Nanobody substitutions against a TlpA family protein disulfide reductase

Target, a TlpA family protein disulfide reductase from a Chitinophagaceae bacterium: MGNPVSLADFKGKYVLLDFWASWCVPCRAENPNIVKAFRTYKDKGFTVLGVALERPDDKQLWMDAIHKDQLTWTQVSDFKFWNNDVAKLYGIAAVPQNFLIDPNGKIIEKNIKGEELEKMLTELFVN

Starting nanobody, numbered sequentially along the chain: DVQLVESGGGLVQPGGSLRLSCAASESLLKYPFMAWYRQGPGEQRELVAVIILETSAAYADSVKGRFTISRDNAKNMVYLLMSNLRPEDTAVYYCNRVGSGPWGQGTQVTVSS

The two are predicted to dock like this:
């Protein structure tokens, strides 16, 4: 909620499409790793797009989790829990899951977490 | 609220093609997800295609390989190119930003044998 959304801000960037939820304990545990990656690489051509599988009545819990975990990138939810439309199209049967999307819109990696995320981004942006 | 107007539907024979258009009343740059949904007779509305940003797309299994979603942000347009159409593709088609109303009137696609 902090920054205005504009697709111009995504042009030419690698995007981590991150499926998570405020109620998902393993997601909350991974969030600090994603925050570290975002802060390190956001000015080098990397960003994150969050898709949260929240229940219809969980908007405040979702917003609280975003604030507490410092998830300062673009966040969306349709509040349909496991019937989340985007999650269903991407075949998401568990959270957390993610996809790394290159600047041309192609998925080049799936389900990269912790040290694997850091290693991948180092290879992409540091050589 | 964005207003979305769908068009391009019609009657087509099985195996035919149609291109649906969705005109938005405001800049689509604000919406990282745009999508096409459809609702068949007596059915719930279902998501058939989503485009993330400008080029990353995903599709329902029932339409993979036959439908292509695209967007032209400069013209505030979203498109659905449908090919090799089947009778089961008969539905009212809607575009929307993911998970949000309000909905437009949709555009009817009828595939008759």
């Amino acid at each position: 909620m902090g920054n205005p959304v504009s697709l111009a801000d995504f042009k030419g960037k690698y995007v981590l499409l991150d499926f998570w939820a405020s109620w998902c304990v393993p997601c909350r545990a991974e969030n600090p790793n994603i925050v570290k990656a975002f802060r390190t690489y956001k000015d080098k051509g990397f960003t994150v797009l969050g898709v949260a599988l929240e229940r219809p009545d969980d908007k405040q819990l979702w917003m609280d989790a975003i604030h507490k975990d410092q998830l300062t990138w673009t966040q969306v939810s349709d509040f349909k829990f496991w019937n989340n439309d985007v999650a269903k199209l991407y075949g998401i049967a568990a959270v957390p899951q993610n996809f790394l999307i290159d600047p041309n819109g192609k998925i080049i990696e799936k389900n990269i977490k912790g040290e694997e995320l850091e290693k991948m981004l180092t290879e992409l942006f540091v050589n | 609220d964005v207003q979305l107007v769908e068009s391009g539907g019609g009657l087509v024979q099985p195996g035919g093609s149609l291109r649906l258009s969705c005109a938005a009343s405001e800049s689509l740059l604000k919406y990282p997800f745009m999508a096409w949904y459809r609702q068949g007779p007596g059915e719930q509305r279902e998501l058939v295609a989503v485009i993330i940003l400008e080029t990353s797309a995903a599709y329902a299994d029932s339409v993979k390989g036959r439908f292509t979603i695209s967007r032209d942000n400069a013209k505030n347009m979203v498109y659905l190119l449908m090919s090799n159409l089947r009778p089961e593709d008969t539905a009212v088609y809607y575009c929307n930003r993911v998970g949000s109303g309000p909905w437009g009137q949709g555009t009817q696609v009828t595939v008759s044998s």

All structures and outcomes described here were computed by a model, and none was measured.

Variant 1. The nanobody received glutamine in place of Pro32 in CDR1 and threonine in place of Tyr59 in CDR2. Predicted affinity rose. Pro32 had rested against the target's Val5 and Leu49, whereas glutamine met Phe10 and Leu49 and formed a hydrogen bond to Thr74. Position 59 only grazed the target's Leu89 in either form. The pose shifted, costing the binder's Leu29 its backbone hydrogen bond to target Leu7, and the binder's Tyr37 its bond to target Asp85. The new bond to Thr74 may have helped, but the substitutions were not tested separately. This variant became the parent sequence.

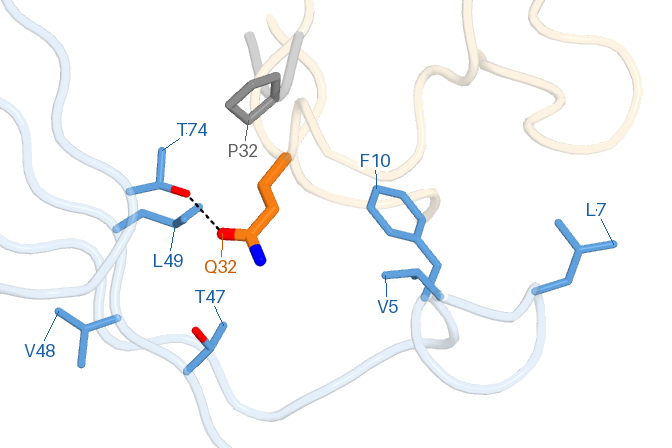
Glutamine in place of Pro32 near target Val5, Phe10, Leu49 and Thr74, with the old side chain gray, the new one orange and the target's residues blue. Only one of the repeated predictions is pictured each time, with dashes for its possible hydrogen bonds; the text counts only contacts that most of the models share.

Variant 2. Methionine in place of Leu29 in CDR1, together with asparagine in place of Leu53 in CDR2, left predicted affinity essentially unchanged. Leu29 had lain against the target's Val5, Leu7 and Phe10, but methionine found no lasting contact. Asparagine gave up the contact with target Phe10 and merely brushed Val15. The contacts did not explain why these losses cost so little. The parent sequence was kept.

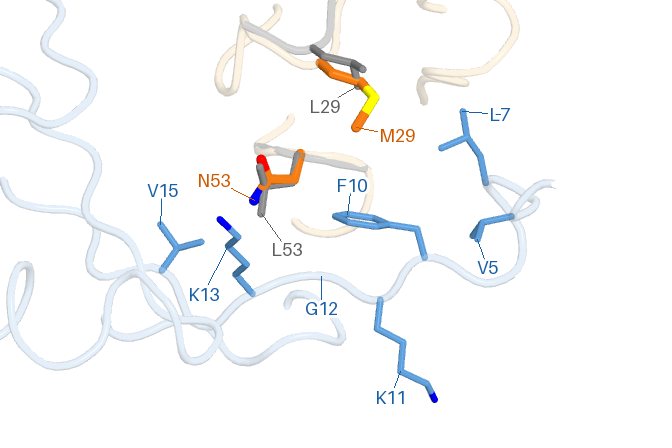
Methionine in place of Leu29 and asparagine in place of Leu53, with target Val5, Leu7, Phe10 and Val15.

Variant 3. With valine in place of Ala58 in CDR2, the nanobody was much less likely to bind, by the model. Both side chains touched the target's Leu89 and Tyr90. Nearby, however, the binder's Val50 lost target Tyr90 and its Ile52 lost target Leu49. Valine may have disturbed the seating of its neighbors, although the contacts gave no clear reason for so large a penalty. The substitution was dropped.

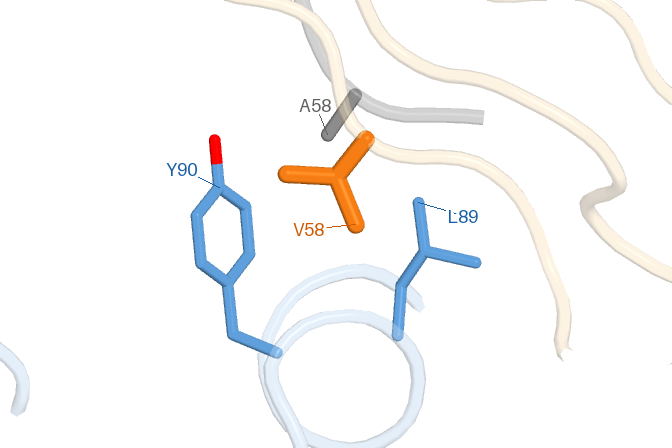
Valine in place of Ala58 beside target Leu89 and Tyr90.

Variant 4. Leucine in place of Ile52 in CDR2 was computed to be unfavorable. Isoleucine had reached the target's Leu17 and Leu49, while leucine kept only Leu17. The binder's Gln32 also lost its hydrogen bond to target Thr74, and the return of the starting design's bonds to target Leu7 and Asp85 did not compensate. Since the two side chains are isomers, the difference probably lay in shape. Ile52 stayed.

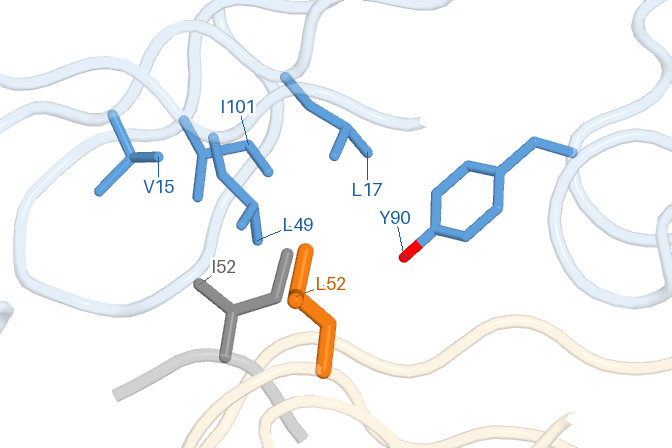
Leucine in place of Ile52 near target Leu17 and Leu49.

Variant 5. Predicted affinity fell sharply with glycine in place of Phe33 in CDR1. The phenyl ring had covered a hydrophobic patch formed by the target's Leu17, Leu49, Val51 and Val76. Without it, the model could not place the nanobody reliably. Glycine presumably left that patch unfilled and may also have loosened the loop. The variant was set aside.

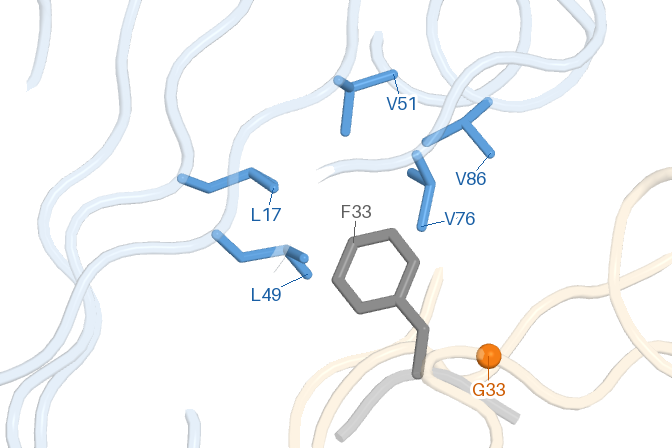
Glycine in place of Phe33, with target Leu17, Leu49, Val51 and Val76.

Variant 6. Phenylalanine in place of Leu29 came out far behind in the prediction. Leucine had fitted against the target's Val5, Leu7 and Phe10, but the variant had no trustworthy binding arrangement from which to read new contacts. Because variant 2 had lost the leucine's contacts at little cost, a poor fit of the bulky, rigid ring seemed the likelier cause. Leu29 was retained.

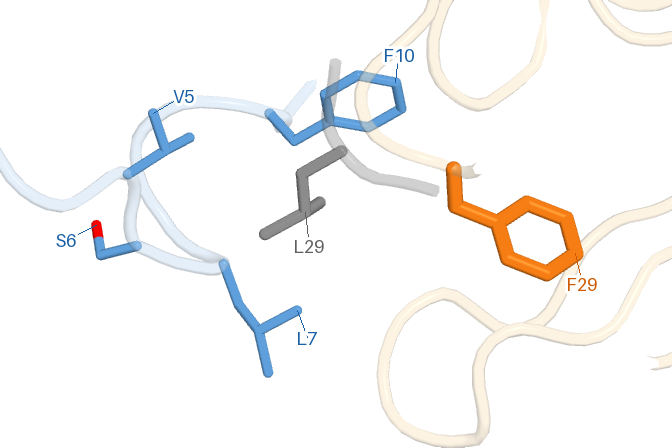
Phenylalanine in place of Leu29, with the variant superimposed on the parent's pose near target Val5, Leu7 and Phe10.

Variant 7. CDR1 took arginine in place of Lys30 and isoleucine in place of Gln32, and predicted affinity fell. Lysine had made no consistent contact, and arginine only skimmed the target's Pro4 and Val5. Isoleucine touched the target's Val5, Phe10 and Leu49, but its side chain could not hydrogen-bond to Thr74. The pose moved, and the binder's Phe33 lost target Leu17. The missing bond was a plausible cause, though the pairing left this open. Neither substitution was kept.

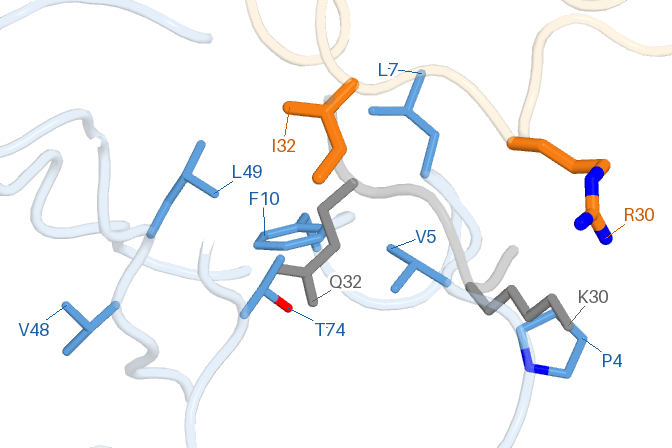
Isoleucine in place of Gln32 and arginine in place of Lys30, with target Pro4, Val5, Phe10, Leu49 and Thr74.

Variant 8. Leucine in place of Val50 in CDR2 was computed to be favorable. Valine had touched the target's Leu89 and Tyr90, and the longer leucine kept both while extending to Val86. The binder's Gln32 and Phe33 also settled against target Thr74, although its Leu47 lost target Val86 and its Ile52 lost target Leu49. The extra carbon probably filled the space against this hydrophobic helical surface more fully. Leu50 joined the parent sequence.

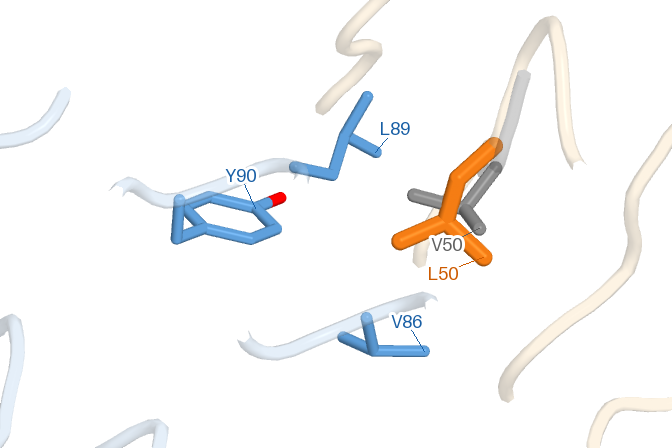
Leucine in place of Val50 against target Val86, Leu89 and Tyr90.

Variant 9. With histidine in place of Ser56 in CDR2, the nanobody was more likely to bind, by the model. Serine had contacted the target's Ile101 and Gly105, with a hydrogen bond to the Gly105 backbone. Histidine preserved all of this, added contact with target Tyr90 and Ile107, and hydrogen-bonded to Tyr90. The binder's Thr55 gained a bond to the backbone of target Pro103. An imidazole ring offers both a flat surface and polar nitrogens, which likely suited a site lined by isoleucines and a tyrosine. His56 was carried forward.

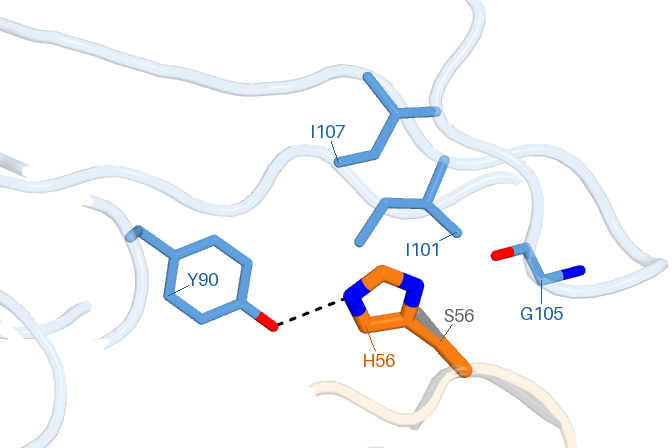
Histidine in place of Ser56 among target Tyr90, Ile101, Gly105 and Ile107.

Variant 10. Predicted affinity fell with tyrosine in place of Val98 in CDR3. Tyrosine kept valine's contacts with the target's Val76 and Val86, reached Asp78, and formed hydrogen bonds to Asp78 and Asn84. The binder's Phe33 lost target Thr74, but overall the contacts did not account for the result. One possibility was that the new bonds failed to repay the cost of stripping water from these polar groups. Val98 remained.

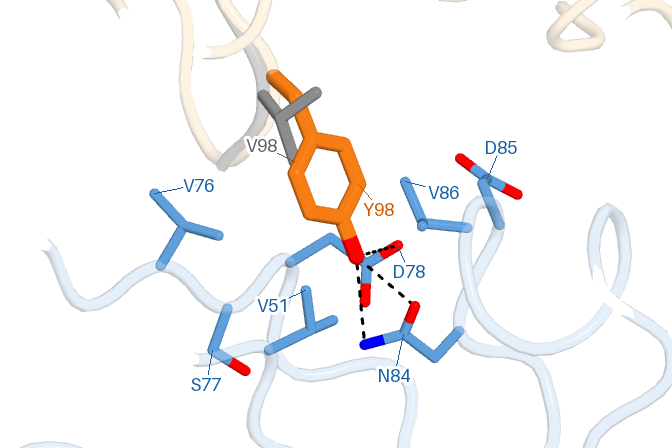
Tyrosine in place of Val98, with target Val76, Asp78, Asn84 and Val86.

Variant 11. Isoleucine in place of Gln32, this time alone, came out behind in the prediction. Glutamine had touched the target's Leu49 and Thr74 and hydrogen-bonded to the latter. Isoleucine lay against the target's Val5, Phe10 and Leu49, and the binder's Phe33 lost its own contact with Thr74. Together with variant 7, this suggested that a polar link to the threonine was worth more than added hydrophobic contact. The parent sequence kept Gln32.

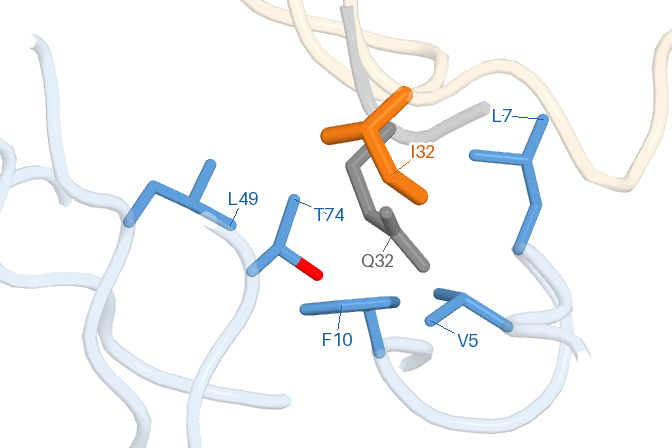
Isoleucine in place of Gln32 near target Val5, Phe10, Leu49 and Thr74.

Variant 12. Glycine in place of Leu50, combined with isoleucine in place of Ala58, was computed to be strongly unfavorable. Glycine lost the target's Tyr90 and hardly reached Leu89, while isoleucine contacted both, as alanine had. The binder's Phe33 also came away from target Leu17 and Thr74. Variants 3 and 8 made either substitution a credible culprit, so the penalty could not be assigned. Both were discarded.

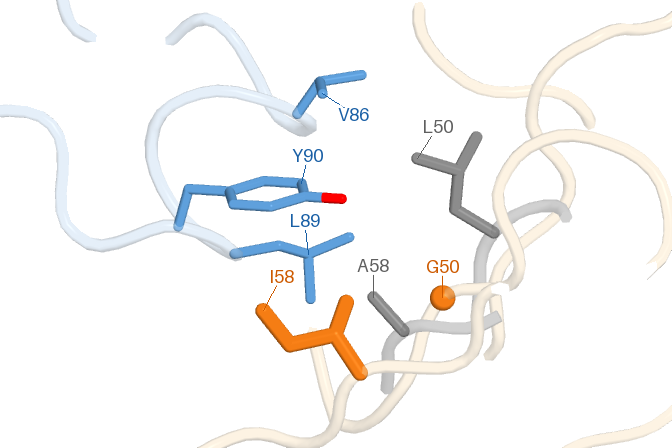
Isoleucine in place of Ala58 and glycine in place of Leu50, with target Val86, Leu89 and Tyr90.

Variant 13. CDR2 received aspartate in place of Glu54 and methionine in place of Ala58, and the variant finished about level in the prediction. Glutamate had only grazed the target's Phe10 and Lys11, whereas aspartate leaned on Phe10. Methionine retained alanine's contacts with target Leu89 and Tyr90. The binder's Thr55 lost its hydrogen bonds to the backbone of target Pro103 and Gly105, perhaps offsetting any gain. Position 58 could apparently accept a long, flexible side chain, at least in this pairing. The parent sequence stood.

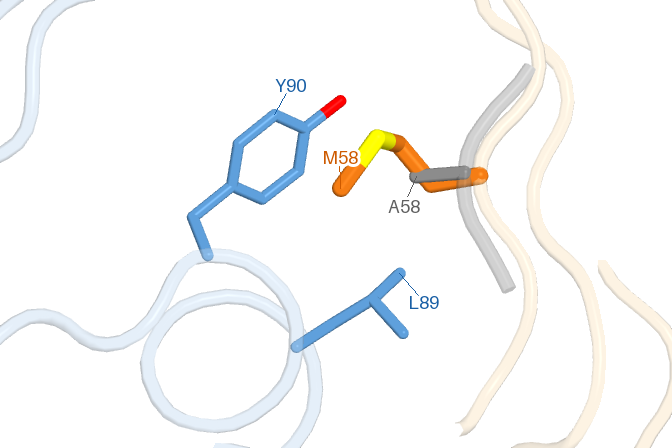
Methionine in place of Ala58 beside target Leu89 and Tyr90.

Variant 14. With isoleucine in place of Leu29 and lysine in place of Tyr31, both in CDR1, the nanobody was less likely to bind, by the model. Leu29 had contacted the target's Ser6, Leu7 and Phe10, and Tyr31 had lightly touched Phe10. Neither replacement held on to the target. Lost contact at position 29 had been tolerated in variant 2, so an altered loop shape or the change at position 31 may have contributed. The pair was not adopted.

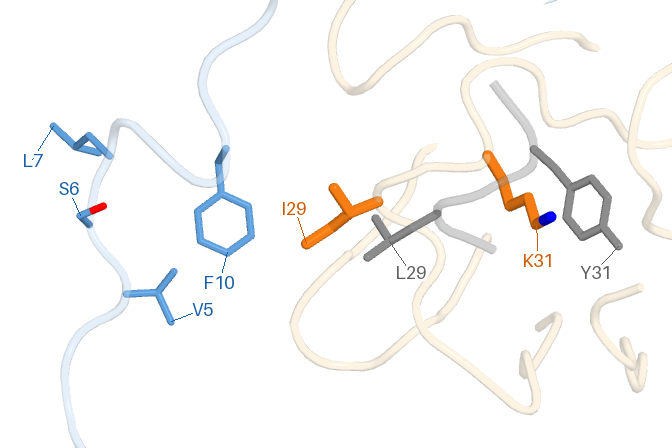
Isoleucine in place of Leu29 and lysine in place of Tyr31, with target Ser6, Leu7 and Phe10.

Variant 15. Glycine in place of Phe33, now with isoleucine in place of Leu53, lowered predicted affinity steeply. Phenylalanine's contacts with the target's Leu17, Leu49, Val51, Thr74 and Val76 all disappeared. Isoleucine left target Phe10 and made only glancing contact with Lys13, Val15, Asp102 and Pro103. The pose shifted, and the binder's Gln32 lost its bond to target Thr74. Given variant 5, the glycine was probably enough to cause the fall. The parent sequence was unchanged.

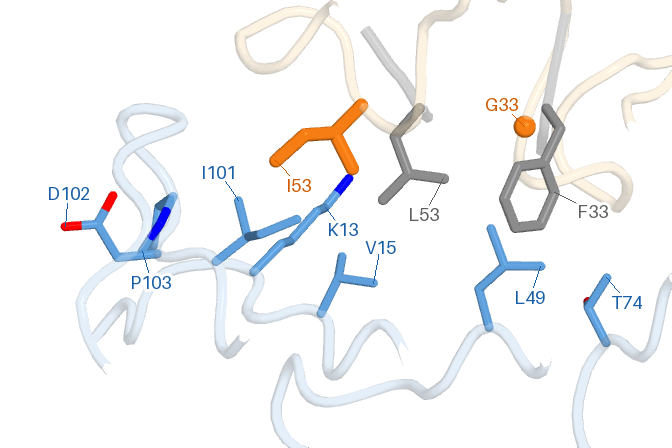
Glycine in place of Phe33 and isoleucine in place of Leu53, with target Lys13, Val15, Leu49, Thr74, Asp102 and Pro103.

Variant 16. Threonine in place of Ala58 was computed to be roughly neutral. It stayed against the target's Leu89 and traded alanine's nonpolar contact with Tyr90 for a hydrogen bond. Threonine is branched like valine and similar in size, so branching alone could not explain variant 3. Its hydroxyl may have made the difference, although the parent sequence had also changed in between. Ala58 was kept.

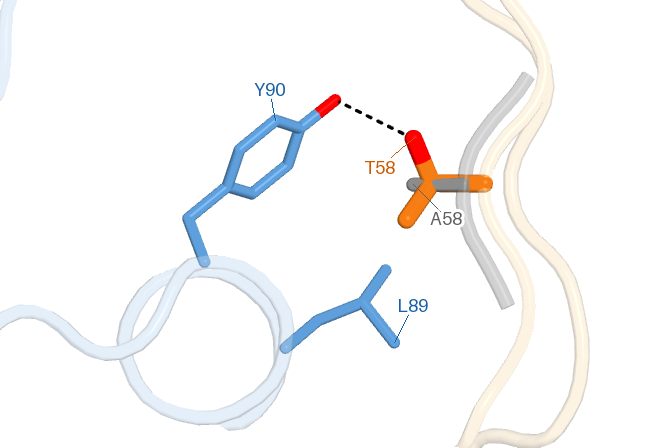
Threonine in place of Ala58 next to target Leu89 and Tyr90.

Variant 17. Predicted affinity held about steady with leucine in place of Phe33. Of the target residues that phenylalanine had covered, leucine touched only Leu49, losing Leu17, Val51, Thr74 and Val76. Meanwhile the binder's Ile52 gained target Leu49 and its Leu53 gained target Val15, which may have compensated. Set beside the glycine variants, this suggested that the position needed hydrophobic bulk but not necessarily a ring. Phe33 stayed in the parent sequence.

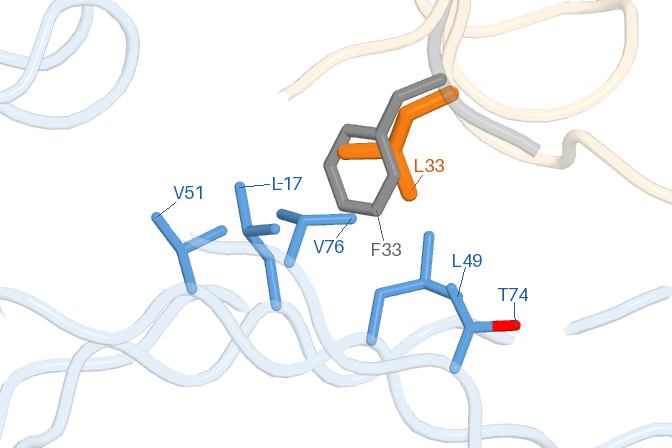
Leucine in place of Phe33, with target Leu17, Leu49, Val51, Thr74 and Val76.

Variant 18. With valine in place of Thr59, the nanobody was about as likely to bind as before, by the model. Both residues made only faint contact with the target's Leu89. At this edge of the interface, exchanging a hydroxyl for a methyl group apparently mattered little. Thr59 was retained.

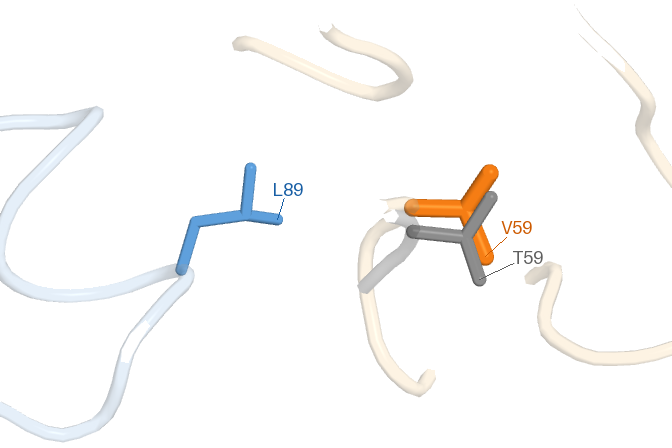
Valine in place of Thr59 near target Leu89.

Variant 19. Isoleucine in place of Gln32, together with phenylalanine in place of Leu53, was computed to be highly unfavorable. Isoleucine touched the target's Val5, Phe10, Leu49 and Thr74 but lacked glutamine's hydrogen bond. Phenylalanine kept target Phe10 and added Val15 and Ile101, while the binder's Thr55 lost its bonds to the backbone of target Pro103 and Gly105. Isoleucine alone had cost less in variant 11, so the ring probably added to the penalty, perhaps by displacing CDR2. Neither substitution was carried forward.

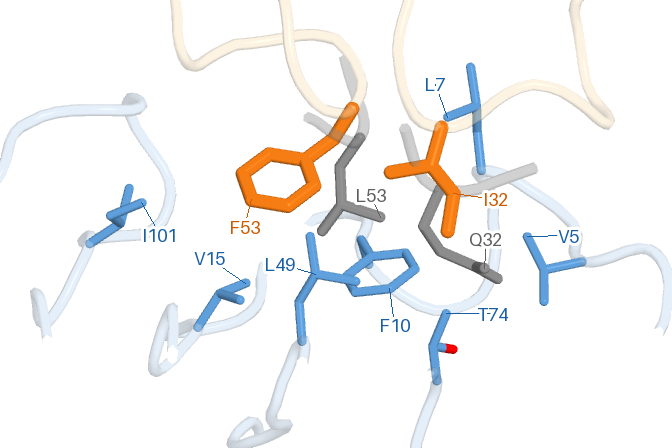
Isoleucine in place of Gln32 and phenylalanine in place of Leu53, with target Val5, Phe10, Val15, Leu49, Thr74 and Ile101.

The best design overall was variant 9, which carried Gln32, Leu50, His56 and Thr59. It came out far ahead of the starting nanobody in the prediction, and its interface was modelled with confidence.

Final sequence: DVQLVESGGGLVQPGGSLRLSCAASESLLKYQFMAWYRQGPGEQRELVALIILETHAATADSVKGRFTISRDNAKNMVYLLMSNLRPEDTAVYYCNRVGSGPWGQGTQVTVSS

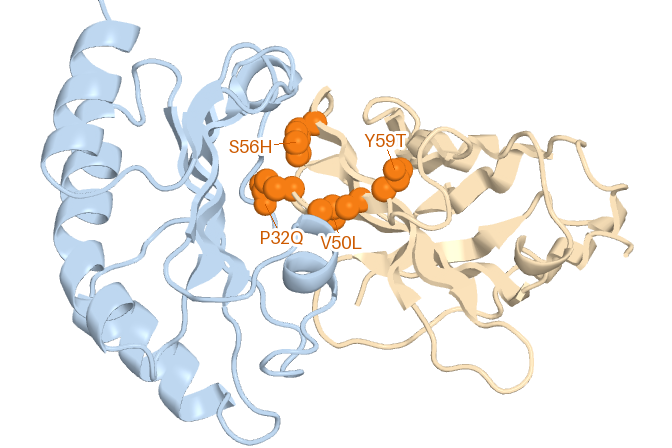
The whole final complex, with the target pale blue, the binder pale orange and the side chains that differ from the start as orange spheres.

For this target, the predictions favored hydrophobic coverage by CDR1 and CDR2, supported by well-placed hydrogen bonds. Binder position 33 needed a substantial hydrophobic side chain, phenylalanine or leucine, facing the patch around target Leu49. Position 32 did better with glutamine, which bonded to target Thr74, than with isoleucine. Leucine was preferred to valine at position 50, against target Leu89 and Tyr90, and histidine to serine at position 56, where it linked target Tyr90 and the Gly105 backbone. The predictions also supported keeping the binder's Leu29 near target Leu7 and Phe10, its Ile52 against target Leu17, and its Val98 against target Val76 and Val86. Alanine or threonine served at position 58, as did methionine in a paired substitution, and position 59 accepted threonine or valine.

The predictions disfavored glycine at binder position 33, phenylalanine at 29 and valine at 58 most strongly among the single substitutions, followed by isoleucine at 32, leucine at 52 and tyrosine at 98. Glycine at 50, isoleucine at 58 and phenylalanine at 53 were also suspect, though each appeared only with another substitution. Extra contacts did not reliably raise predicted affinity: the favored single substitutions extended a side chain's reach while preserving the contacts it already made and leaving Gln32 bonded to the target's Thr74.